Fitting an antibody to a bacterial plasmid stabilization protein

A phenylalanine sits on a helix of this target, with a lysine one turn before it and an aspartate one turn after, setting an aromatic ring between opposite charges. The target is a plasmid stabilization system protein from Desulfovibrionaceae, possibly a single domain of it, and the binder is an antibody Fv. All structures here are models, and every verdict on binding is computed from them rather than measured.

Target sequence: MLIKWAESAHRDIAAILRYFIEIQEKDVGQHLVKRLFATVDILAEFPNSGRPGQVKGTRELVIPDQSYVLVYKVTDHVEIARVLHSRQRWP

Starting antibody: VH: EVKLVESGGGLVKPGGSLKLSCAASGFTISDSIMSWVRQTPEKRLEWVATIYVPYGIIYSLDSVKGRFTFFRDNARNTLYLQMSSLRSEDTAMYFCSRKETGVSLAYWGQGTLVTVSS VL: DVLMTQTPLSLPVGLGDQASISCRSSQSLVLYKDFQPLEWYLQKPGQSPKLLIYKVSNRFSGVPDRFSGSGSGTDFTLKISRVEAEDLGVYYCFQGLVDPSTFGGGTKLEIK

Computed backbone of the complex, before any changes:
């Protein structure tokens, strides 16, 4: 399936990378981006691999070995909506 | 149409430097994941580096770290590989390549030859 | 590093014959379910490598259906059902799972 990126997802990634640079953990942020793109490749083939998301019409897939979650939508394509820390807020 | 054209190869002595170019057309390099792959005289293929251009993130062979640097010029839609402290084992045809979703090295340029010889 | 071992190193065939090329990895290439970043490339004489197969068995755009890939885990196969003259060259397998990404040593397909 085709992958599309929402501007909010790009802003999320940029903010995460900036945070890791600020705390002098740049390598952690870089590893996250690599795992993120591997996870997106999985979604292109297995778009329903994530759990139903908190927002109606979304799904969520945990980035392997990371504390972050991809929030995405599946229509005739996969749209990456957000990249969020996995630790909180879902029932 | 996706197109990649490498240039800047040549003959250089050990310890020397070269700057390779990968000019892209048909897509925007600043939105792309790009790789360098080299082919030795024995026809072995060796991945050299992957650059996540939007984020400036670079993964490379340990053997080239500190000697090869990677940068881009978004206005020229071109990726560069600055090589220094070159060794005879760096002799190869150097290709750049563009990733697509689910595909590591989907499109390749024609390559540019680097020969490191005394 | 993940070692990619191809056999045979040279494969002479007659036109119209079936050809089969093996690639074995030193560790499993499974990332998720059936997702395995195992790719096959063909380098024709005087050309750059070109993608044939990605994710074990998916043909890239413009690749004829006589090419097929199969396998799982550590053992992978590329088959050509009816070899044509345009298929001659060197075939490489590639893993994109573990850094550094690695290629097989190549298999030269040639007319006997």

Numbering runs sequentially along each chain. Antibody residues are marked VH or VL, and unmarked residues belong to the target.

In the starting model, VH Ile33, Tyr52 and Tyr55 gather around that phenylalanine, Phe37. VH Lys99 forms a salt bridge with Asp41, which also hydrogen-bonds to the backbone of VH Gly102. VL Leu31, Tyr32 and Phe35 cover Ile42, while VL Asp99 pairs with Lys34 and VL Lys55 with Glu45. Each variant is built on and compared with the reference, the best design up to that point.

1. What does VH Y52A do in CDR-H2? Result: predicted affinity falls sharply. The tyrosine rests against Phe37, and with alanine the complex can no longer be modeled reliably. A methyl group probably leaves too much of the target's ring uncovered.

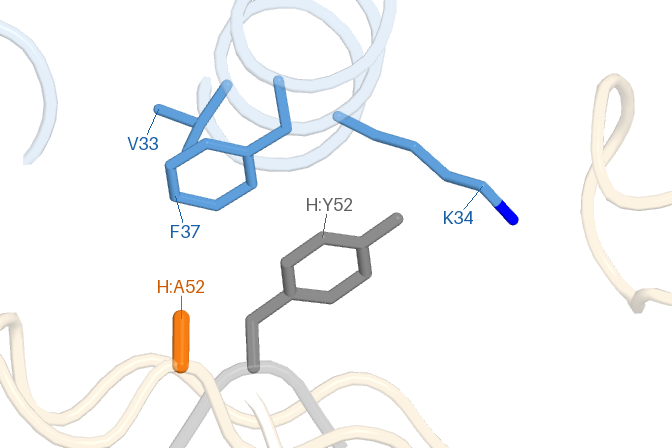
VH Y52A beside Val33, Lys34 and Phe37, with the old side chain gray, the new one orange and target residues blue. Only one of the repeated predictions is pictured each time, with dashes for its possible hydrogen bonds; the text counts only contacts that most of the models share.

2. How does VH P54K fare in the same loop? Result: predicted binding is stronger. Proline makes no consistent contact with the target, whereas lysine lies against His10. Its long hydrocarbon stem may supply the extra packing, though removing proline could also relax the loop. This variant becomes the reference.

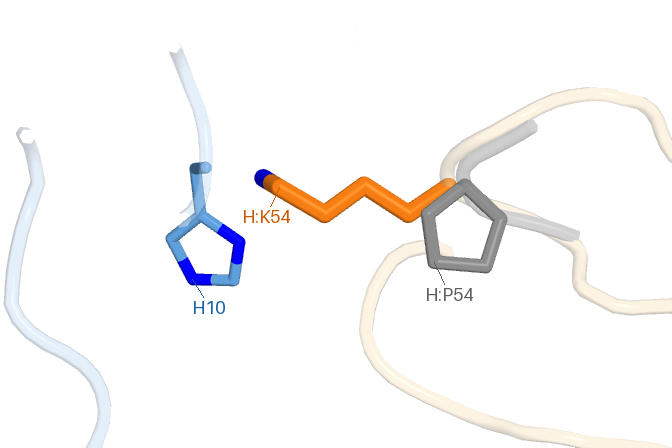
VH P54K with the target's His10.

3. What happens with VL L31F, in CDR-L1? Result: the substitution is predicted to weaken binding. Leucine touches Ile42, and phenylalanine keeps that contact while reaching Arg35, Ala38 and Pro64. The wider reach does not explain the loss, although a rigid ring may fit less comfortably than a branched chain. VL Leu31 stays.

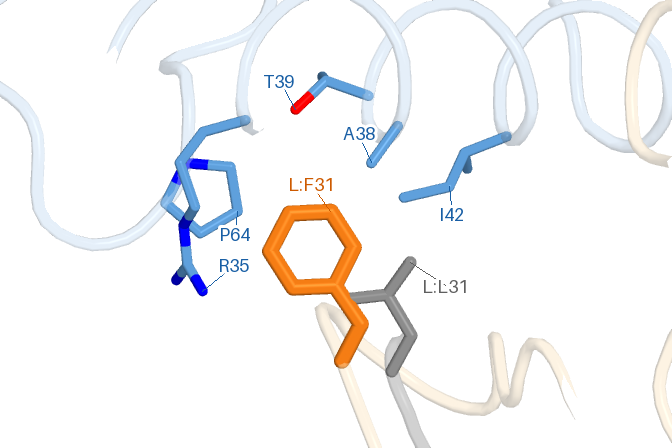
VL L31F among Arg35, Ala38, Thr39, Ile42 and Pro64.

4. What is the effect of VH Y55L, in CDR-H2? Result: this variant is predicted to bind worse. In the reference, the tyrosine hydrogen-bonds to His10 and lies across Ile13, Leu17 and Phe37. Leucine still touches His10, Ile13 and Phe37, but loses Leu17 and the hydrogen bond, and VH Ile57 slips away from Gln30 and Val33.

New contacts appear elsewhere: a salt bridge from VH Lys54 to Glu7, a backbone hydrogen bond between VH Ile58 and Gln30, and packing between VL Leu31 and Ala38. They apparently cannot make up for tyrosine's reach and hydroxyl.

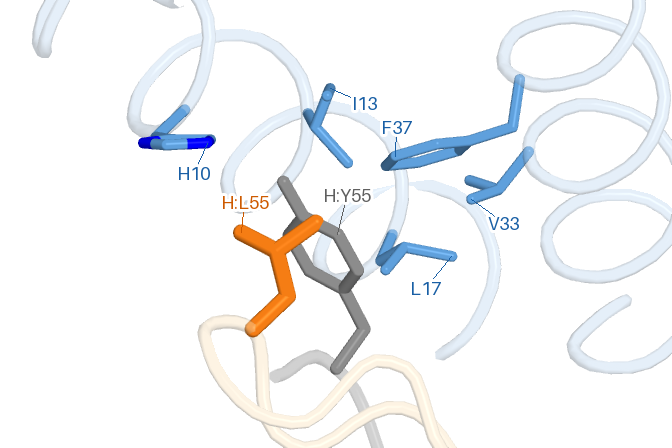
VH Y55L with His10, Ile13, Leu17, Val33 and Phe37.

5. And VH Y55G? Result: predicted binding is far weaker. Glycine has no side chain to offer His10 or the hydrophobic patch of Ile13, Leu17 and Phe37, and no dependable binding arrangement emerges. The order of tyrosine, then leucine, then glycine suggests that filling this patch matters, though glycine may also loosen the loop.

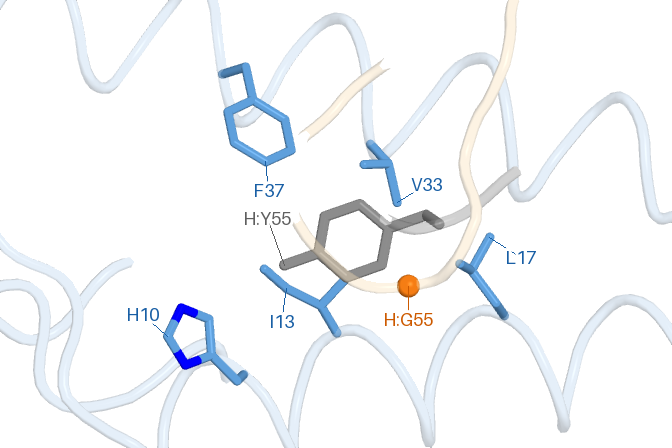
VH Y55G near His10, Ile13, Leu17, Val33 and Phe37.

6. What does VH K99S do in CDR-H3? Result: it is predicted to be very harmful. Lysine's salt bridge with Asp41 disappears, and the short, neutral serine finds no lasting contact. VH Thr101 settles against Asp41 and VL Leu31 against Ala38, but neither replaces the charge. The likely cost is an acidic group left in the interface without its partner.

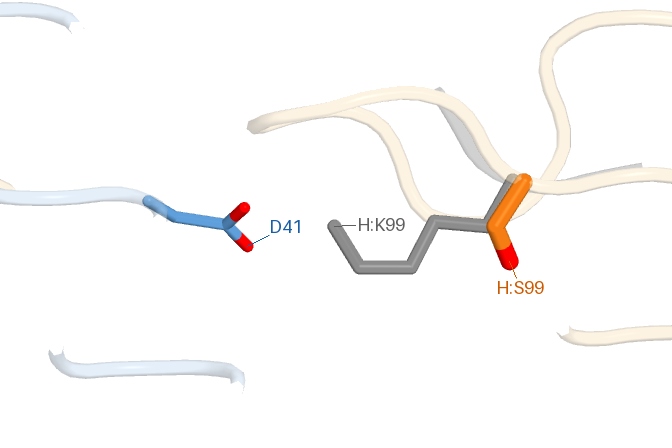
VH K99S opposite Asp41.

7. How does VH Y52E compare with the reference? Result: predicted affinity drops steeply. The tyrosine's contact with Phe37 gives way to a complex too uncertain to interpret. Glutamate is longer than alanine, but its charged tip is presumably a poor substitute for a ring beside a hydrophobic residue.

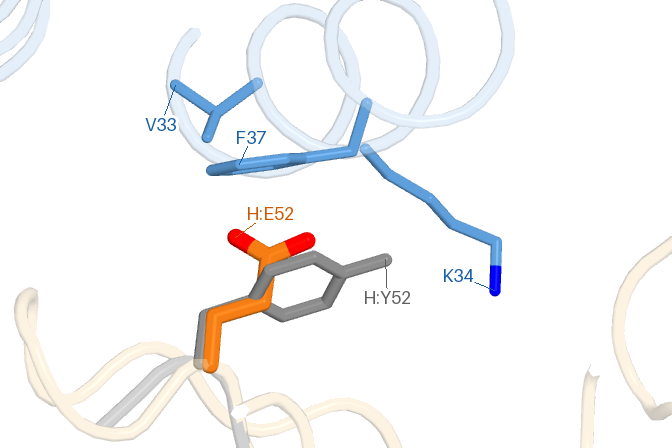
VH Y52E near Val33, Lys34 and Phe37.

8. What about VL L31T? Result: the variant is predicted to bind much worse. Leucine reaches Ile42, while the shorter, more polar threonine makes no sustained contact with the target. Taken with the milder loss for phenylalanine, this suggests that the position needs a hydrophobic side chain of about leucine's size and shape.

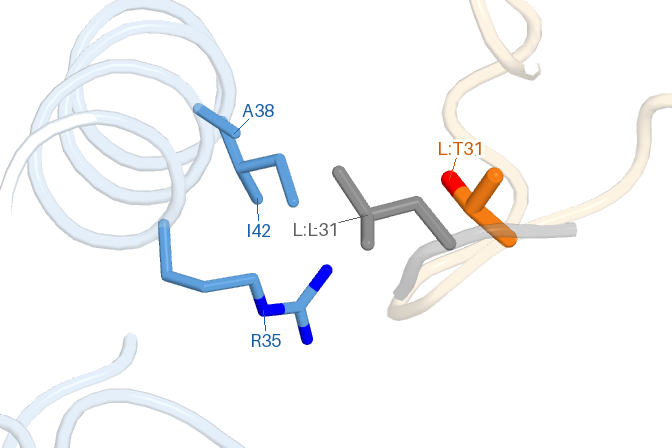
VL L31T with Arg35, Ala38 and Ile42.

9. What follows from VH I33P, in CDR-H1? Result: predicted affinity falls. Both residues touch Phe37, and VH Tyr52 even gains a contact with Val33, so the contacts leave the loss unexplained. Proline may strain the backbone or cover the ring less closely. The reference still carries only VH P54K.

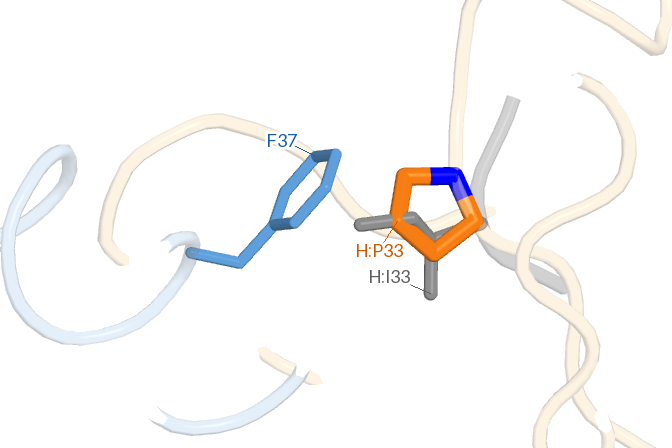
VH I33P beside Phe37.

10. What does VH T101Y do in CDR-H3? Result: it is predicted to strengthen binding. Threonine only grazes Ile3, Asp41 and Ala44. Tyrosine nestles against Ile3 and Val40 and hydrogen-bonds to Trp5, spanning the target's first strand and the neighboring helix. A ring with a polar tip seems well matched to this hydrophobic spot, and the new reference carries VH P54K+T101Y.

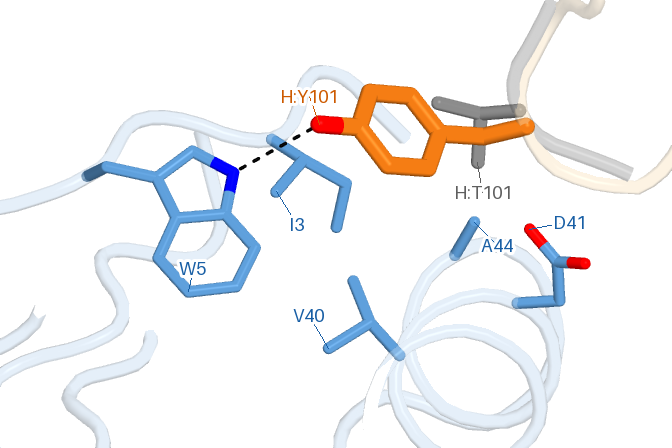
VH T101Y among Ile3, Trp5, Val40, Asp41 and Ala44.

11. How does VH Y52D fare on this background? Result: predicted binding is much weaker. The tyrosine now lies against both Lys34 and Phe37, and with aspartate the model finds no trustworthy placement. An acid might seem a natural partner for Lys34, but any such attraction appears insufficient to replace the ring.

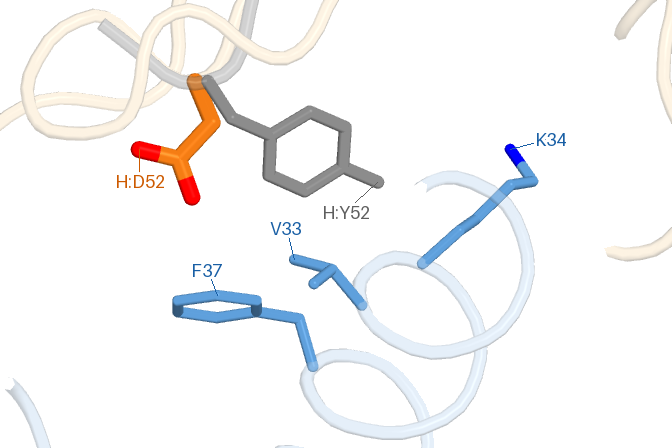
VH Y52D laid onto the reference's pose, with Val33, Lys34 and Phe37.

12. What happens with VL Y32S, in CDR-L1? Result: the substitution is predicted to be harmless, leaving binding about the same. Tyrosine covers Ile42, Phe46 and Ser49, whereas serine just brushes Ile42, and VL Leu31 loses its own contact there. These tyrosine contacts seem to contribute little on balance, perhaps because they lie at the edge of the site. With nothing gained, the reference keeps VL Tyr32.

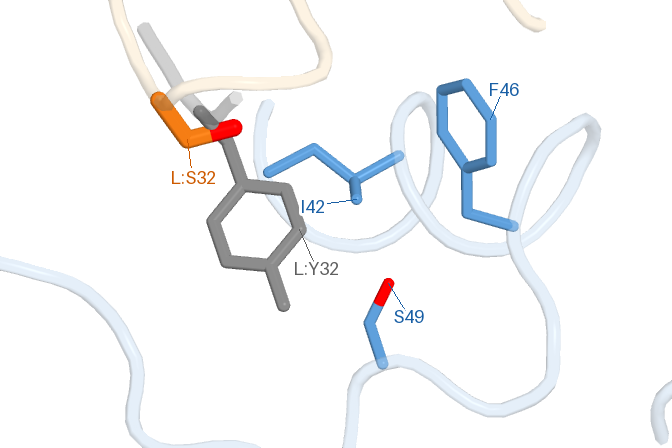
VL Y32S with Ile42, Phe46 and Ser49.

13. What is the effect of VH Y52K? Result: predicted affinity falls a long way. The ring that meets Lys34 and Phe37 is gone, and the modeled complex is again unreliable. Lysine could repel Lys34, but alanine and both acids also bring large losses, so the missing ring is the simplest shared explanation.

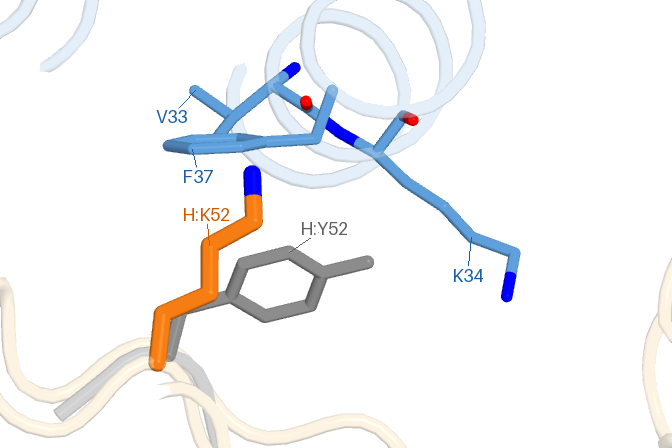
VH Y52K laid onto the reference's pose, near Val33, Lys34 and Phe37.

14. How about VH Y101R? Result: it is predicted to weaken binding greatly. Arginine stays in touch with Ile3 and reaches Leu2 and Ala44, but gives up Val40 and the hydrogen bond to Trp5. Length alone does not seem to be enough here, and a charged group probably sits poorly among these nonpolar neighbors. VH Tyr101 stays.

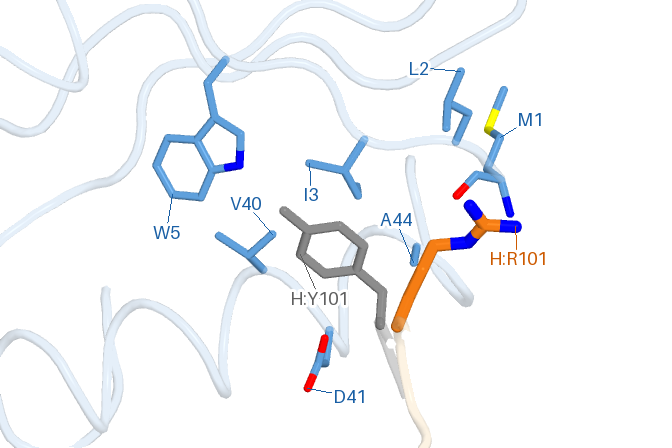
VH Y101R with Met1, Leu2, Ile3, Trp5, Val40, Asp41 and Ala44.

15. What does VH K99R do? Result: this variant is predicted to bind far worse. Arginine forms a salt bridge with Asp41 just as lysine does, so the contacts offer no explanation. Its broad guanidinium group may be hard to accommodate. Together with the serine variant, this suggests that both the charge and the shape of lysine count.

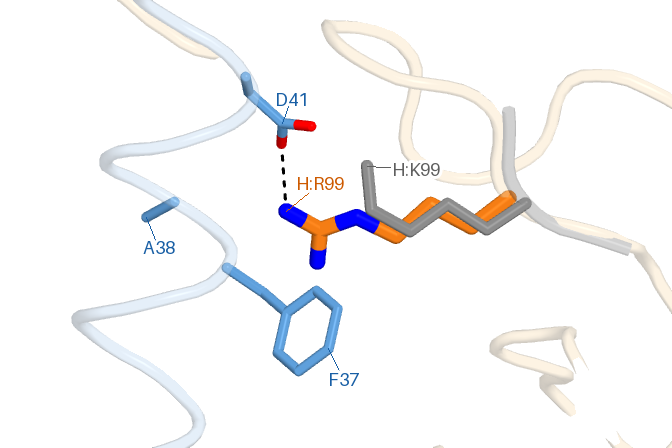
VH K99R near Phe37, Ala38 and Asp41.

16. What comes of VH G102N, in CDR-H3? Result: predicted affinity drops heavily. The backbone hydrogen bond to Asp41 survives, and asparagine adds no new contact. VL Leu31 parts from Ile42, but that also happens with VL Y32S at no clear cost. Possibly the loop needs glycine's flexibility, or has no room for a side chain this close to the helix.

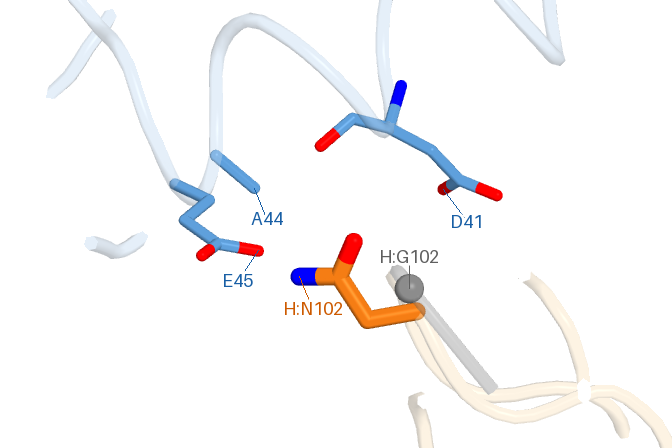
VH G102N beside Asp41, Ala44 and Glu45.

17. How does VH Y59F fare in CDR-H2? Result: it is predicted to be helpful. The tyrosine hydrogen-bonds to the backbone of Gln30 in the starting model, but in the current reference it only skims Lys34. Phenylalanine lies against Gln30, His31 and Lys34. Dropping a hydroxyl that no longer has a partner may let the ring sit closer to the helix, and the substitution is kept.

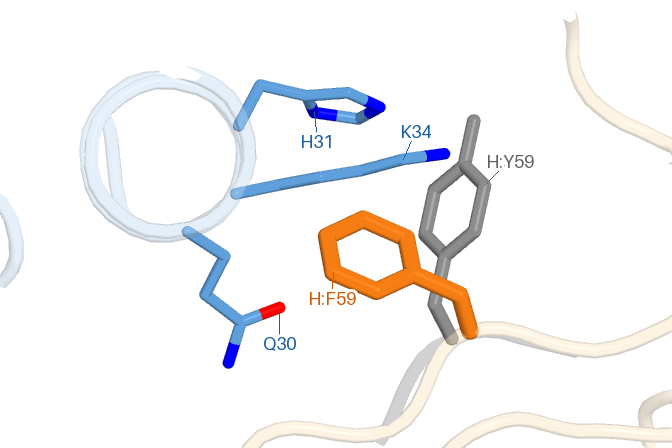
VH Y59F with Gln30, His31 and Lys34.

The best design overall carries VH P54K+Y59F+T101Y, with VL unchanged. It is predicted to bind far better than the starting antibody, and its interface is modeled with confidence.

Final antibody: VH: EVKLVESGGGLVKPGGSLKLSCAASGFTISDSIMSWVRQTPEKRLEWVATIYVKYGIIFSLDSVKGRFTFFRDNARNTLYLQMSSLRSEDTAMYFCSRKEYGVSLAYWGQGTLVTVSS VL: DVLMTQTPLSLPVGLGDQASISCRSSQSLVLYKDFQPLEWYLQKPGQSPKLLIYKVSNRFSGVPDRFSGSGSGTDFTLKISRVEAEDLGVYYCFQGLVDPSTFGGGTKLEIK

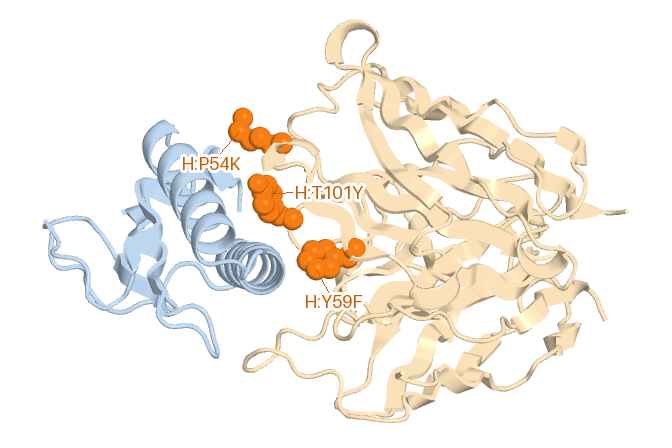
The whole final complex, with the target pale blue, the antibody pale orange and the side chains that differ from the start as orange spheres.

So what does this target want from a binder? The predictions favor hydrophobic cover around Phe37, supplied by VH Ile33 and the rings of VH Tyr52 and Tyr55, the latter also reaching Ile13, Leu17 and His10. At Asp41 they favor lysine specifically at VH 99, with glycine at VH 102 providing a backbone hydrogen bond. Ile42 is best served by the medium-sized hydrophobic side chain of VL Leu31, while the ring of VL Tyr32 appears dispensable. The salt bridges from VL Lys55 and Asp99 remain in the model, but no variant tests them.

The predicted gains come where the antibody has little or no contact: lysine at VH 54 for His10, phenylalanine at VH 59 for Gln30, His31 and Lys34, and tyrosine at VH 101 for Ile3, Trp5 and Val40. The predictions argue against small or charged residues at VH 52, shrinking VH 55, proline at VH 33, serine at VH 99, arginine at VH 99 or 101, asparagine at VH 102, and either threonine or phenylalanine at VL 31.